The starting design is a nanobody modelled against a bacterial HicA family toxin of a type II toxin-antitoxin system. Its CDR1 and CDR2 sit mainly against helical parts of the toxin, while CDR3 extends along a neighbouring loop. Nothing here is tested at the bench: structures and effects on binding are all model predictions.

Target sequence: MAKKKKREFYRKNFADLSIKIPWKYFKDILIKNFGFEMESKRGSVRVFVREDQRFTVHKPHGKGDSFVSKWARKRAIEVLDALGLLDKEN

Starting nanobody, numbered sequentially: EVQLVESGGGLVQPGGSLRLSCTTSTSIDSFFSIGWYRQAPGKQRELVASISVDDITDYADSMKGRFTISRDNARNTVFLEMNNLTTEDTAVYYCNALGPESGRVFEEYWGQGTQVTVSS

Backbone model:
Amino acid sequence: MAKKKKREFYRKNFADLSIKIPWKYFKDILIKNFGFEMESKRGSVRVFVREDQRFTVHKPHGKGDSFVSKWARKRAIEVLDALGLLDKEN
Amino acid sequence: EVQLVESGGGLVQPGGSLRLSCTTSTSIDSFFSIGWYRQAPGKQRELVASISVDDITDYADSMKGRFTISRDNARNTVFLEMNNLTTEDTAVYYCNALGPESGRVFEEYWGQGTQVTVSS
Repeated sequence: MAKKKKREFYRKNFADLSIKIPWKYFKDILIKNFGFEMESKRGSVRVFVREDQRFTVHKPHGKGDSFVSKWARKRAIEVLDALGLLDKEN
Repeated sequence: EVQLVESGGGLVQPGGSLRLSCTTSTSIDSFFSIGWYRQAPGKQRELVASISVDDITDYADSMKGRFTISRDNARNTVFLEMNNLTTEDTAVYYCNALGPESGRVFEEYWGQGTQVTVSS
């Protein structure tokens, strides 16, 4: 029951590209909740790594509360699906 | 409108315990996380504990197993059990929630705070 609701939350709110997510929360969710490690590369380049998957995104520029691009969100969702992290739970 | 209401604060002697409650005006399942921050006089607000929709907990290192966060979805309430309190725990404790409850933007919501005072 609780695990099923958390998958519904992610599909509804994290995977819905129309919902805006500030970079700091996107990063923290991937690291703390999905177990990724983040490597900082040159400039705004950030690489998220878990198991045999890695993907590259650009940290958004700008002042204050910068939102993650829809492209970066889509890439993250594809990797989460590939790892089985958005599938149904027990 | 999202409202977070804290309760359970008060005066306690060193070594004592308190249980804080944060009740939300909406379902706590609509938030990514709910938790507690505190701010002592002259200090910056700091994380105490949070619990995510995944039941993943995050504790500040200084809480070292003295504090336990939990949630009761049926009552729309998150609890902070604080044990073995010291004067260093004296602060205003704020409930905090993160999620796109009322808008299409992940954002933080704050309660008004509840005073915890540890004094002999």

Binder F32 rests against target F9, Y10, I29 and N33, and binder F106 against target F9, N13, I19 and I21. From CDR2, S52 and D54 hydrogen-bond to target N33, and D58 forms a salt bridge with target K32. Each step edits the nanobody and is compared with the parent sequence, the best design so far.

The first step, I34->T, increases predicted affinity. Neither side chain at this CDR1 position makes steady contact with the target, so the contacts do not explain the gain. T34 is carried forward.

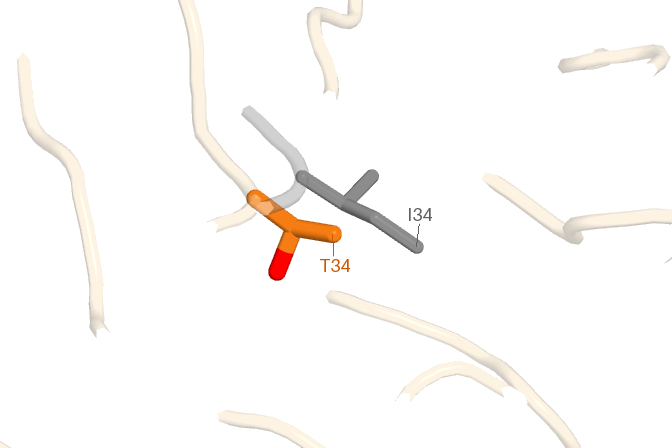
I34->T, with no target residue near enough to draw; close-ups show the old side chain in gray, the new in orange and target residues in blue. Here and below, any dashes link polar atoms that lie close in one sampled model; a bond that most other predictions lack is treated as absent in the text.

S33->N, also in CDR1, underperforms in silico. Unlike serine, the asparagine hydrogen-bonds to target N33, but binder S52 and D54 lose their bonds to that residue. The new amide may be competing for a partner already engaged. The edit is dropped.

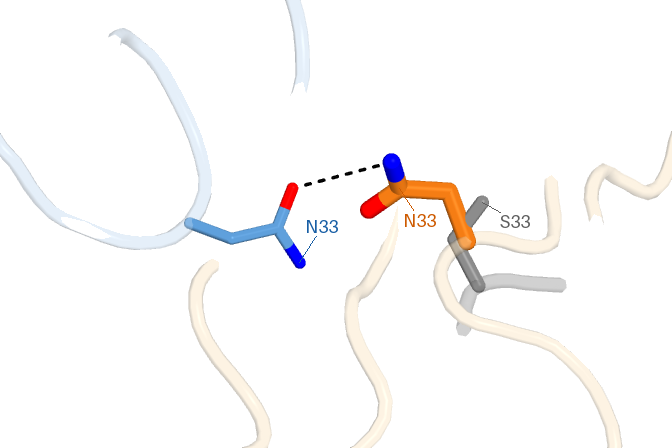
S33->N beside target N33.

With S52->G + D54->Q + F106->H, predicted affinity is far lower, and the model cannot place the binder reliably. The edits alter both CDR2 partners of target N33 and put a more polar ring where CDR3 meets target F9, I19, I21 and I29. Any of them could be responsible, and none is kept.

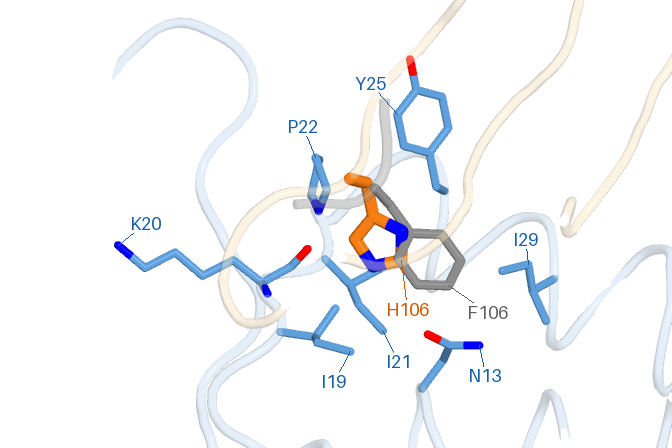
F106->H laid onto the parent pose, near target I19, I21, Y25 and I29.

D58->H + P100->L + E107->R is predicted to stabilize the complex. H58 lies against target K32, which the aspartate only grazed in the parent sequence. In CDR3, L100 keeps proline's contacts with target N13 and I19 but not F9, and R107 has no steady partner. Binder F32 gains contact with target N13 and a backbone hydrogen bond to target N33, while binder S52 and D54 lose their bonds to it. This step cannot apportion the credit, and all three edits join the parent sequence.

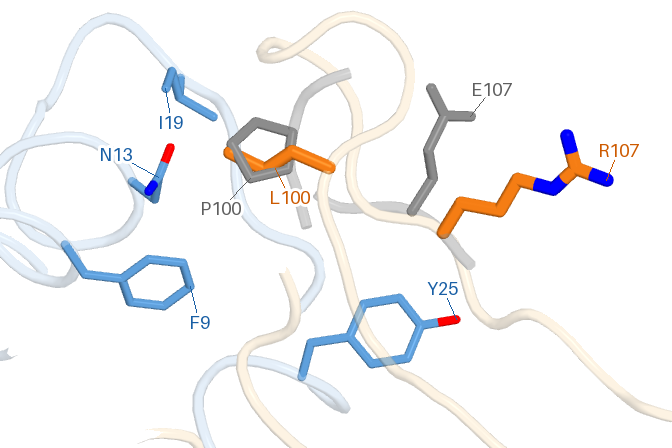
P100->L + E107->R with target F9, N13, I19 and Y25.

Predicted affinity decreases with D29->S + S30->F + S33->T in CDR1. Binder positions 29 and 30 lose their faint contact with target F9, so the added ring finds no steady partner. T33 hydrogen-bonds to target N33, but binder D54 no longer rests on target Y10. The set is discarded.

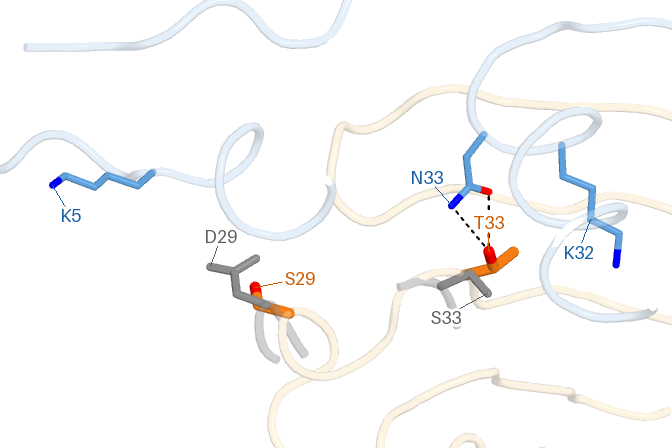
S33->T + D29->S with target K5, K32 and N33.

F32->I is predicted to destabilize the complex severely, leaving no dependable binding pose. The parent's phenylalanine nestles among target F9, Y10, N13, F14 and I29. Isoleucine is also hydrophobic, but its shorter, branched shape probably cannot fill this aromatic site.

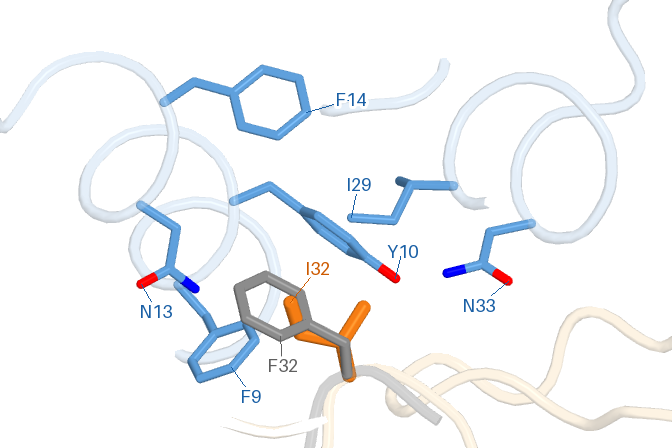
F32->I among target F9, Y10, N13, F14, I29 and N33.

F32->Q likewise gives far lower predicted affinity and an uncertain pose. A polar amide is presumably a poor substitute for a ring in these largely nonpolar surroundings. F32 stays.

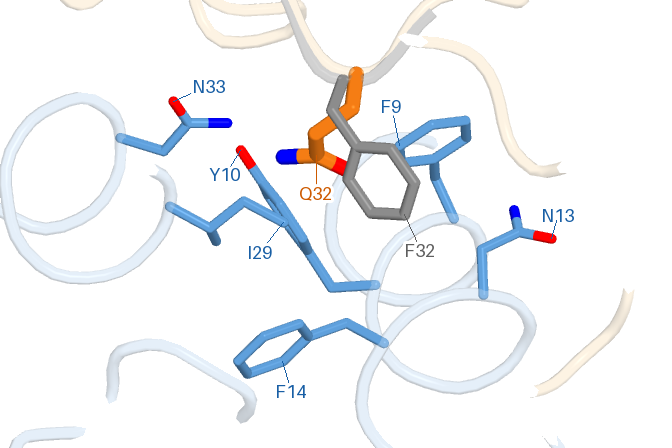
F32->Q laid onto the parent pose, near target F9, Y10, F14 and I29.

I56->Y + L98->M + L100->Q underperforms by a wide margin in silico. In CDR2, Y56 turns a glancing contact into a fuller one with target K32, N33 and G35, and in CDR3, M98 adds target D28 to Y25 and I29. However, Q100 loses target N13, binder F106 loses target K20 and I29, and binder E108 trades its side-chain bond to target Y25 for a backbone one. The new contacts apparently fail to offset the disturbance of CDR3, and the set is dropped.

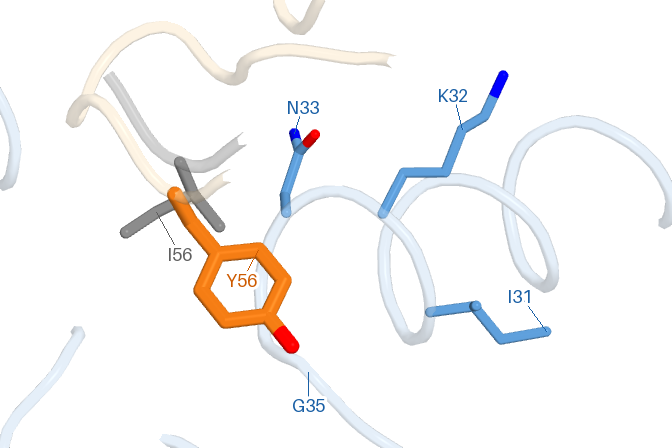
I56->Y beside target I31, K32, N33 and G35.

Reverting one earlier edit, H58->D, lowers predicted affinity sharply, and the binder's placement becomes unreliable. Although aspartate could pair with target K32, this parent sequence seems to depend on a ring lying against the lysine. H58 is retained.

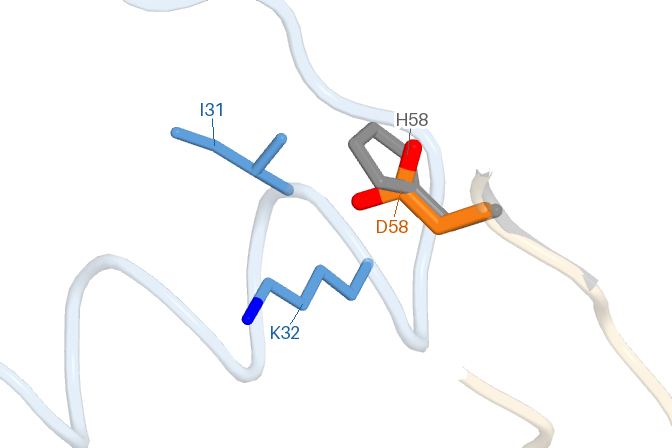
H58->D laid onto the parent pose, beside target I31 and K32.

For S30->G + D54->Y + I56->V, predicted affinity is much lower. G30 still only brushes target F9, and V56 settles against target N33. Y54 extends aspartate's contacts with target K6 and Y10 to R7 and F34 and hydrogen-bonds to the backbone of target L85, while binder E108 loses its bond to target Y25. Removing an acid near target K6 and R7 may be costly, though that edit is not isolated here. None is kept.

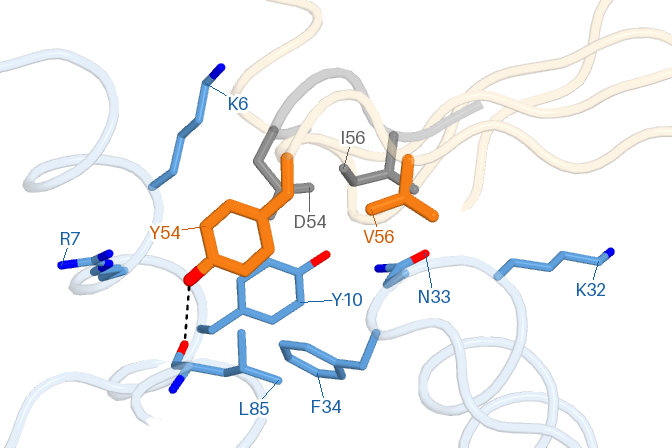
D54->Y + I56->V near target K6, R7, Y10, N33, F34 and L85.

Tried again on the current parent sequence, S33->N outperforms it in silico. Where serine scarcely met target N33, the asparagine hydrogen-bonds to target D28 and N33 and lies against target K32. Binder S50 also meets that lysine, although binder F106 loses target I29 and binder E108 its bond to target Y25. The context plausibly explains the reversal: the CDR2 bonds displaced on the earlier attempt are already gone, and the amide now also reaches target D28. The edit is carried forward.

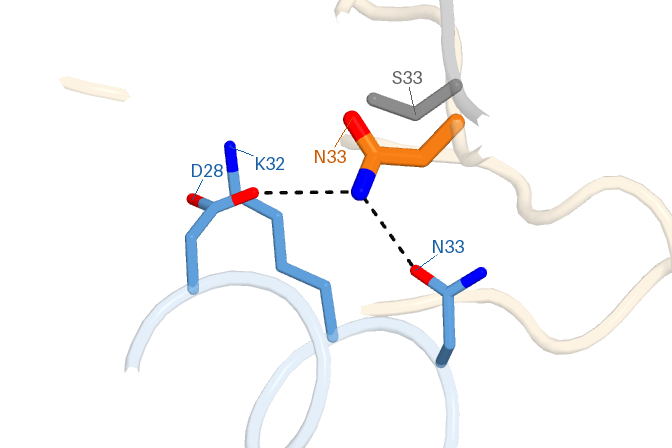
S33->N with target D28, K32 and N33.

D54->I causes a large decrease in predicted affinity. Isoleucine touches target R7, Y10 and F34 but cannot make aspartate's hydrogen bond to Y10, and binder F32 loses target F14. This CDR2 position appears to need its small acidic group more than extra nonpolar surface, so D54 stays.

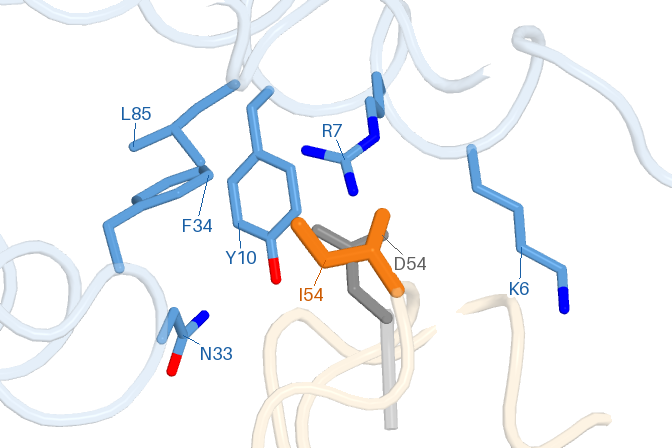
D54->I near target K6, R7, Y10 and F34.

S50->E, in CDR2, is predicted to destabilize the complex greatly. Glutamate adds a salt bridge to serine's contact with target K32, and CDR3 gains backbone bonds to target K20. Yet binder F32 loses target F14 and its backbone bond to target N33, and binder N33 loses its bond to target D28. The longer side chain seems to unseat CDR1, and it is rejected.

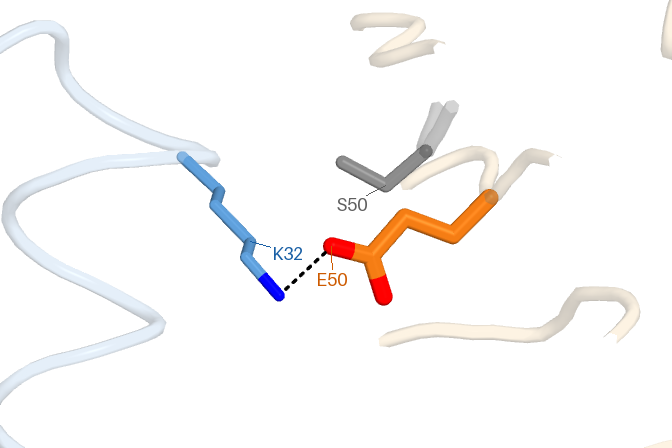
S50->E beside target K32.

S52->F lowers predicted affinity. The ring reaches target K32 as well as N33, and binder E108 regains its bond to target Y25, but CDR1 suffers the same losses as in the previous step. Crowding is a likely cause, and serine is kept.

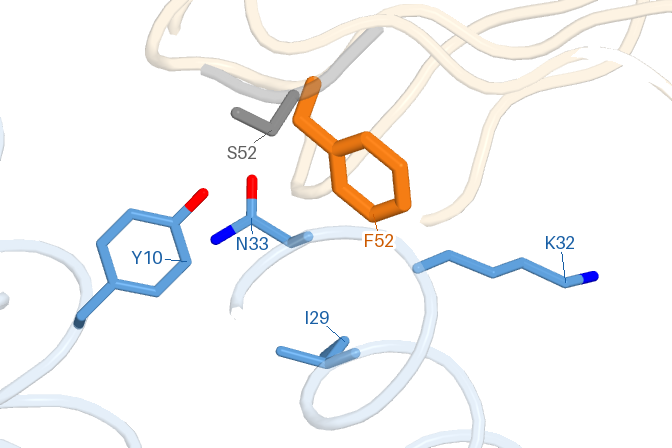
S52->F among target Y10, I29, K32 and N33.

D54->E + L98->W + R107->E falls far below the parent sequence in silico, with no trustworthy pose. It lengthens the acid bonded to target Y10, enlarges the residue against target Y25 and I29, and reverses a charge with no steady partner. These effects cannot be separated, and all are discarded.

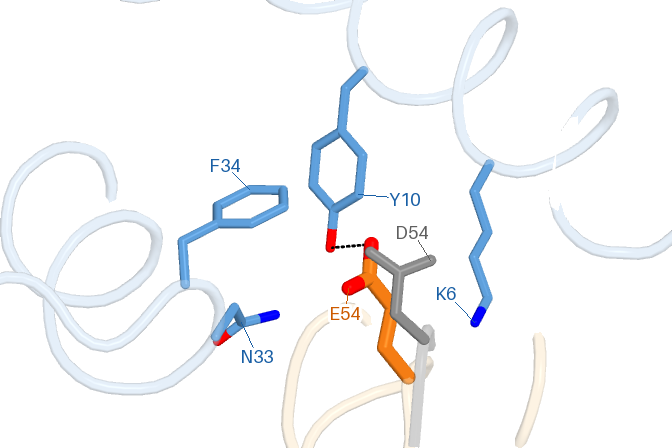
D54->E near target K6, Y10, N33 and F34.

With S52->L, predicted affinity drops steeply and the model finds no settled arrangement. Together with the phenylalanine result, this suggests that the space beside target N33 suits a small polar residue better than a bulky nonpolar one. S52 remains.

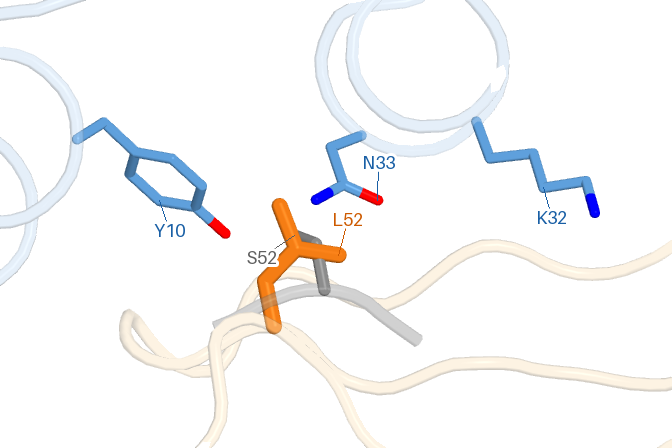
S52->L beside target Y10, K32 and N33.

N33->D + D55->G + L100->P also has far lower predicted affinity and an unresolved pose. Binder D33 would bring an acid close to target D28, G55 removes a salt bridge with target K6, and proline replaces the leucine against target N13 and I19. Each is a possible cost, and the parent sequence stands.

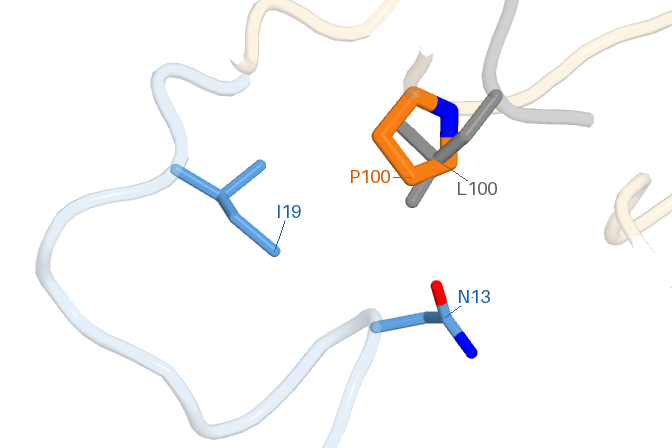
L100->P with target N13 and I19.

F32->W + D55->Y + E108->M underperforms heavily in silico. W32 keeps phenylalanine's contacts and also leans on target N33, while M108 stays against target Y25. Y55 gives up the salt bridge with target K6, and binder F106 exchanges target K20 for I29. The lost charge pair may matter, but tryptophan cannot be judged separately. The set is dropped.

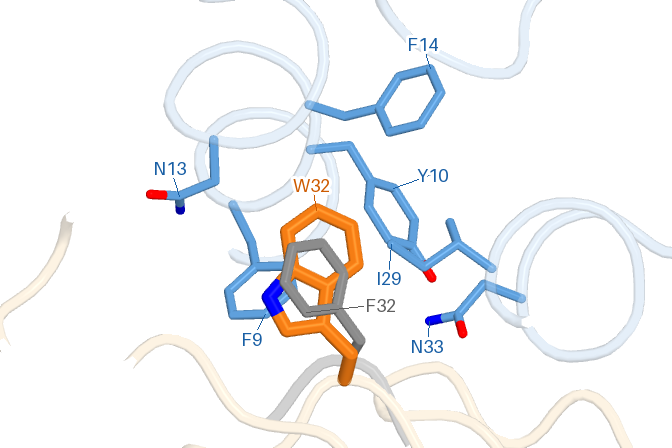
F32->W among target F9, Y10, N13, F14, I29 and N33.

S50->Q decreases predicted affinity. Glutamine still contacts target K32, and binder E108 recovers its bond to target Y25, but binder N33 loses its bond to target D28, framework Y37 its bond to target K32, and binder F106 its contact with target K20. As with glutamate, added length appears to disturb the neighbours, so S50 stays.

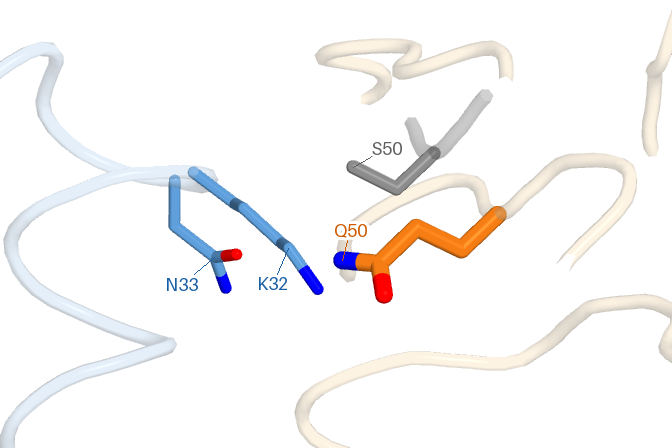
S50->Q beside target K32 and N33.

The best design overall carries S33->N + I34->T + D58->H + P100->L + E107->R. Its predicted affinity is far higher than that of the starting design, and its interface is modelled with confidence.

Final sequence: EVQLVESGGGLVQPGGSLRLSCTTSTSIDSFFNTGWYRQAPGKQRELVASISVDDITHYADSMKGRFTISRDNARNTVFLEMNNLTTEDTAVYYCNALGLESGRVFREYWGQGTQVTVSS

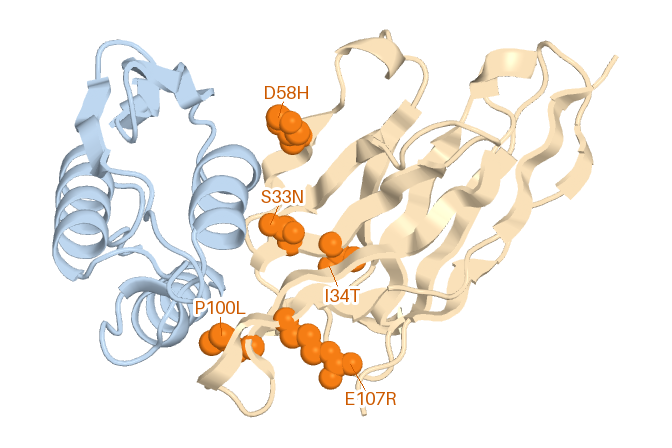
The final complex, with the target pale blue, the binder pale orange and side chains that differ from the start as orange spheres.

For this target, the predictions favor phenylalanine at binder position 32, filling the site formed by target F9, Y10, N13, F14 and I29. Around target K32, D28 and N33, they favor histidine at binder 58, small serines at 50 and 52, and asparagine at 33, provided it does not displace existing hydrogen bonds. Aspartate suits binder 54, where it bonds to target Y10. Binder D55 pairs with target K6, and the hydrophobic L98, L100 and F106 cover the surface from target N13 to I29, though these positions are edited only in combination. The predictions disfavor isoleucine or glutamine at binder 32, bulk at 50 and 52, nonpolar replacement of 54, and acids at 50 or 58 facing target K32. An added contact or salt bridge tends to bring no predicted benefit when it costs CDR1 its hold on the target.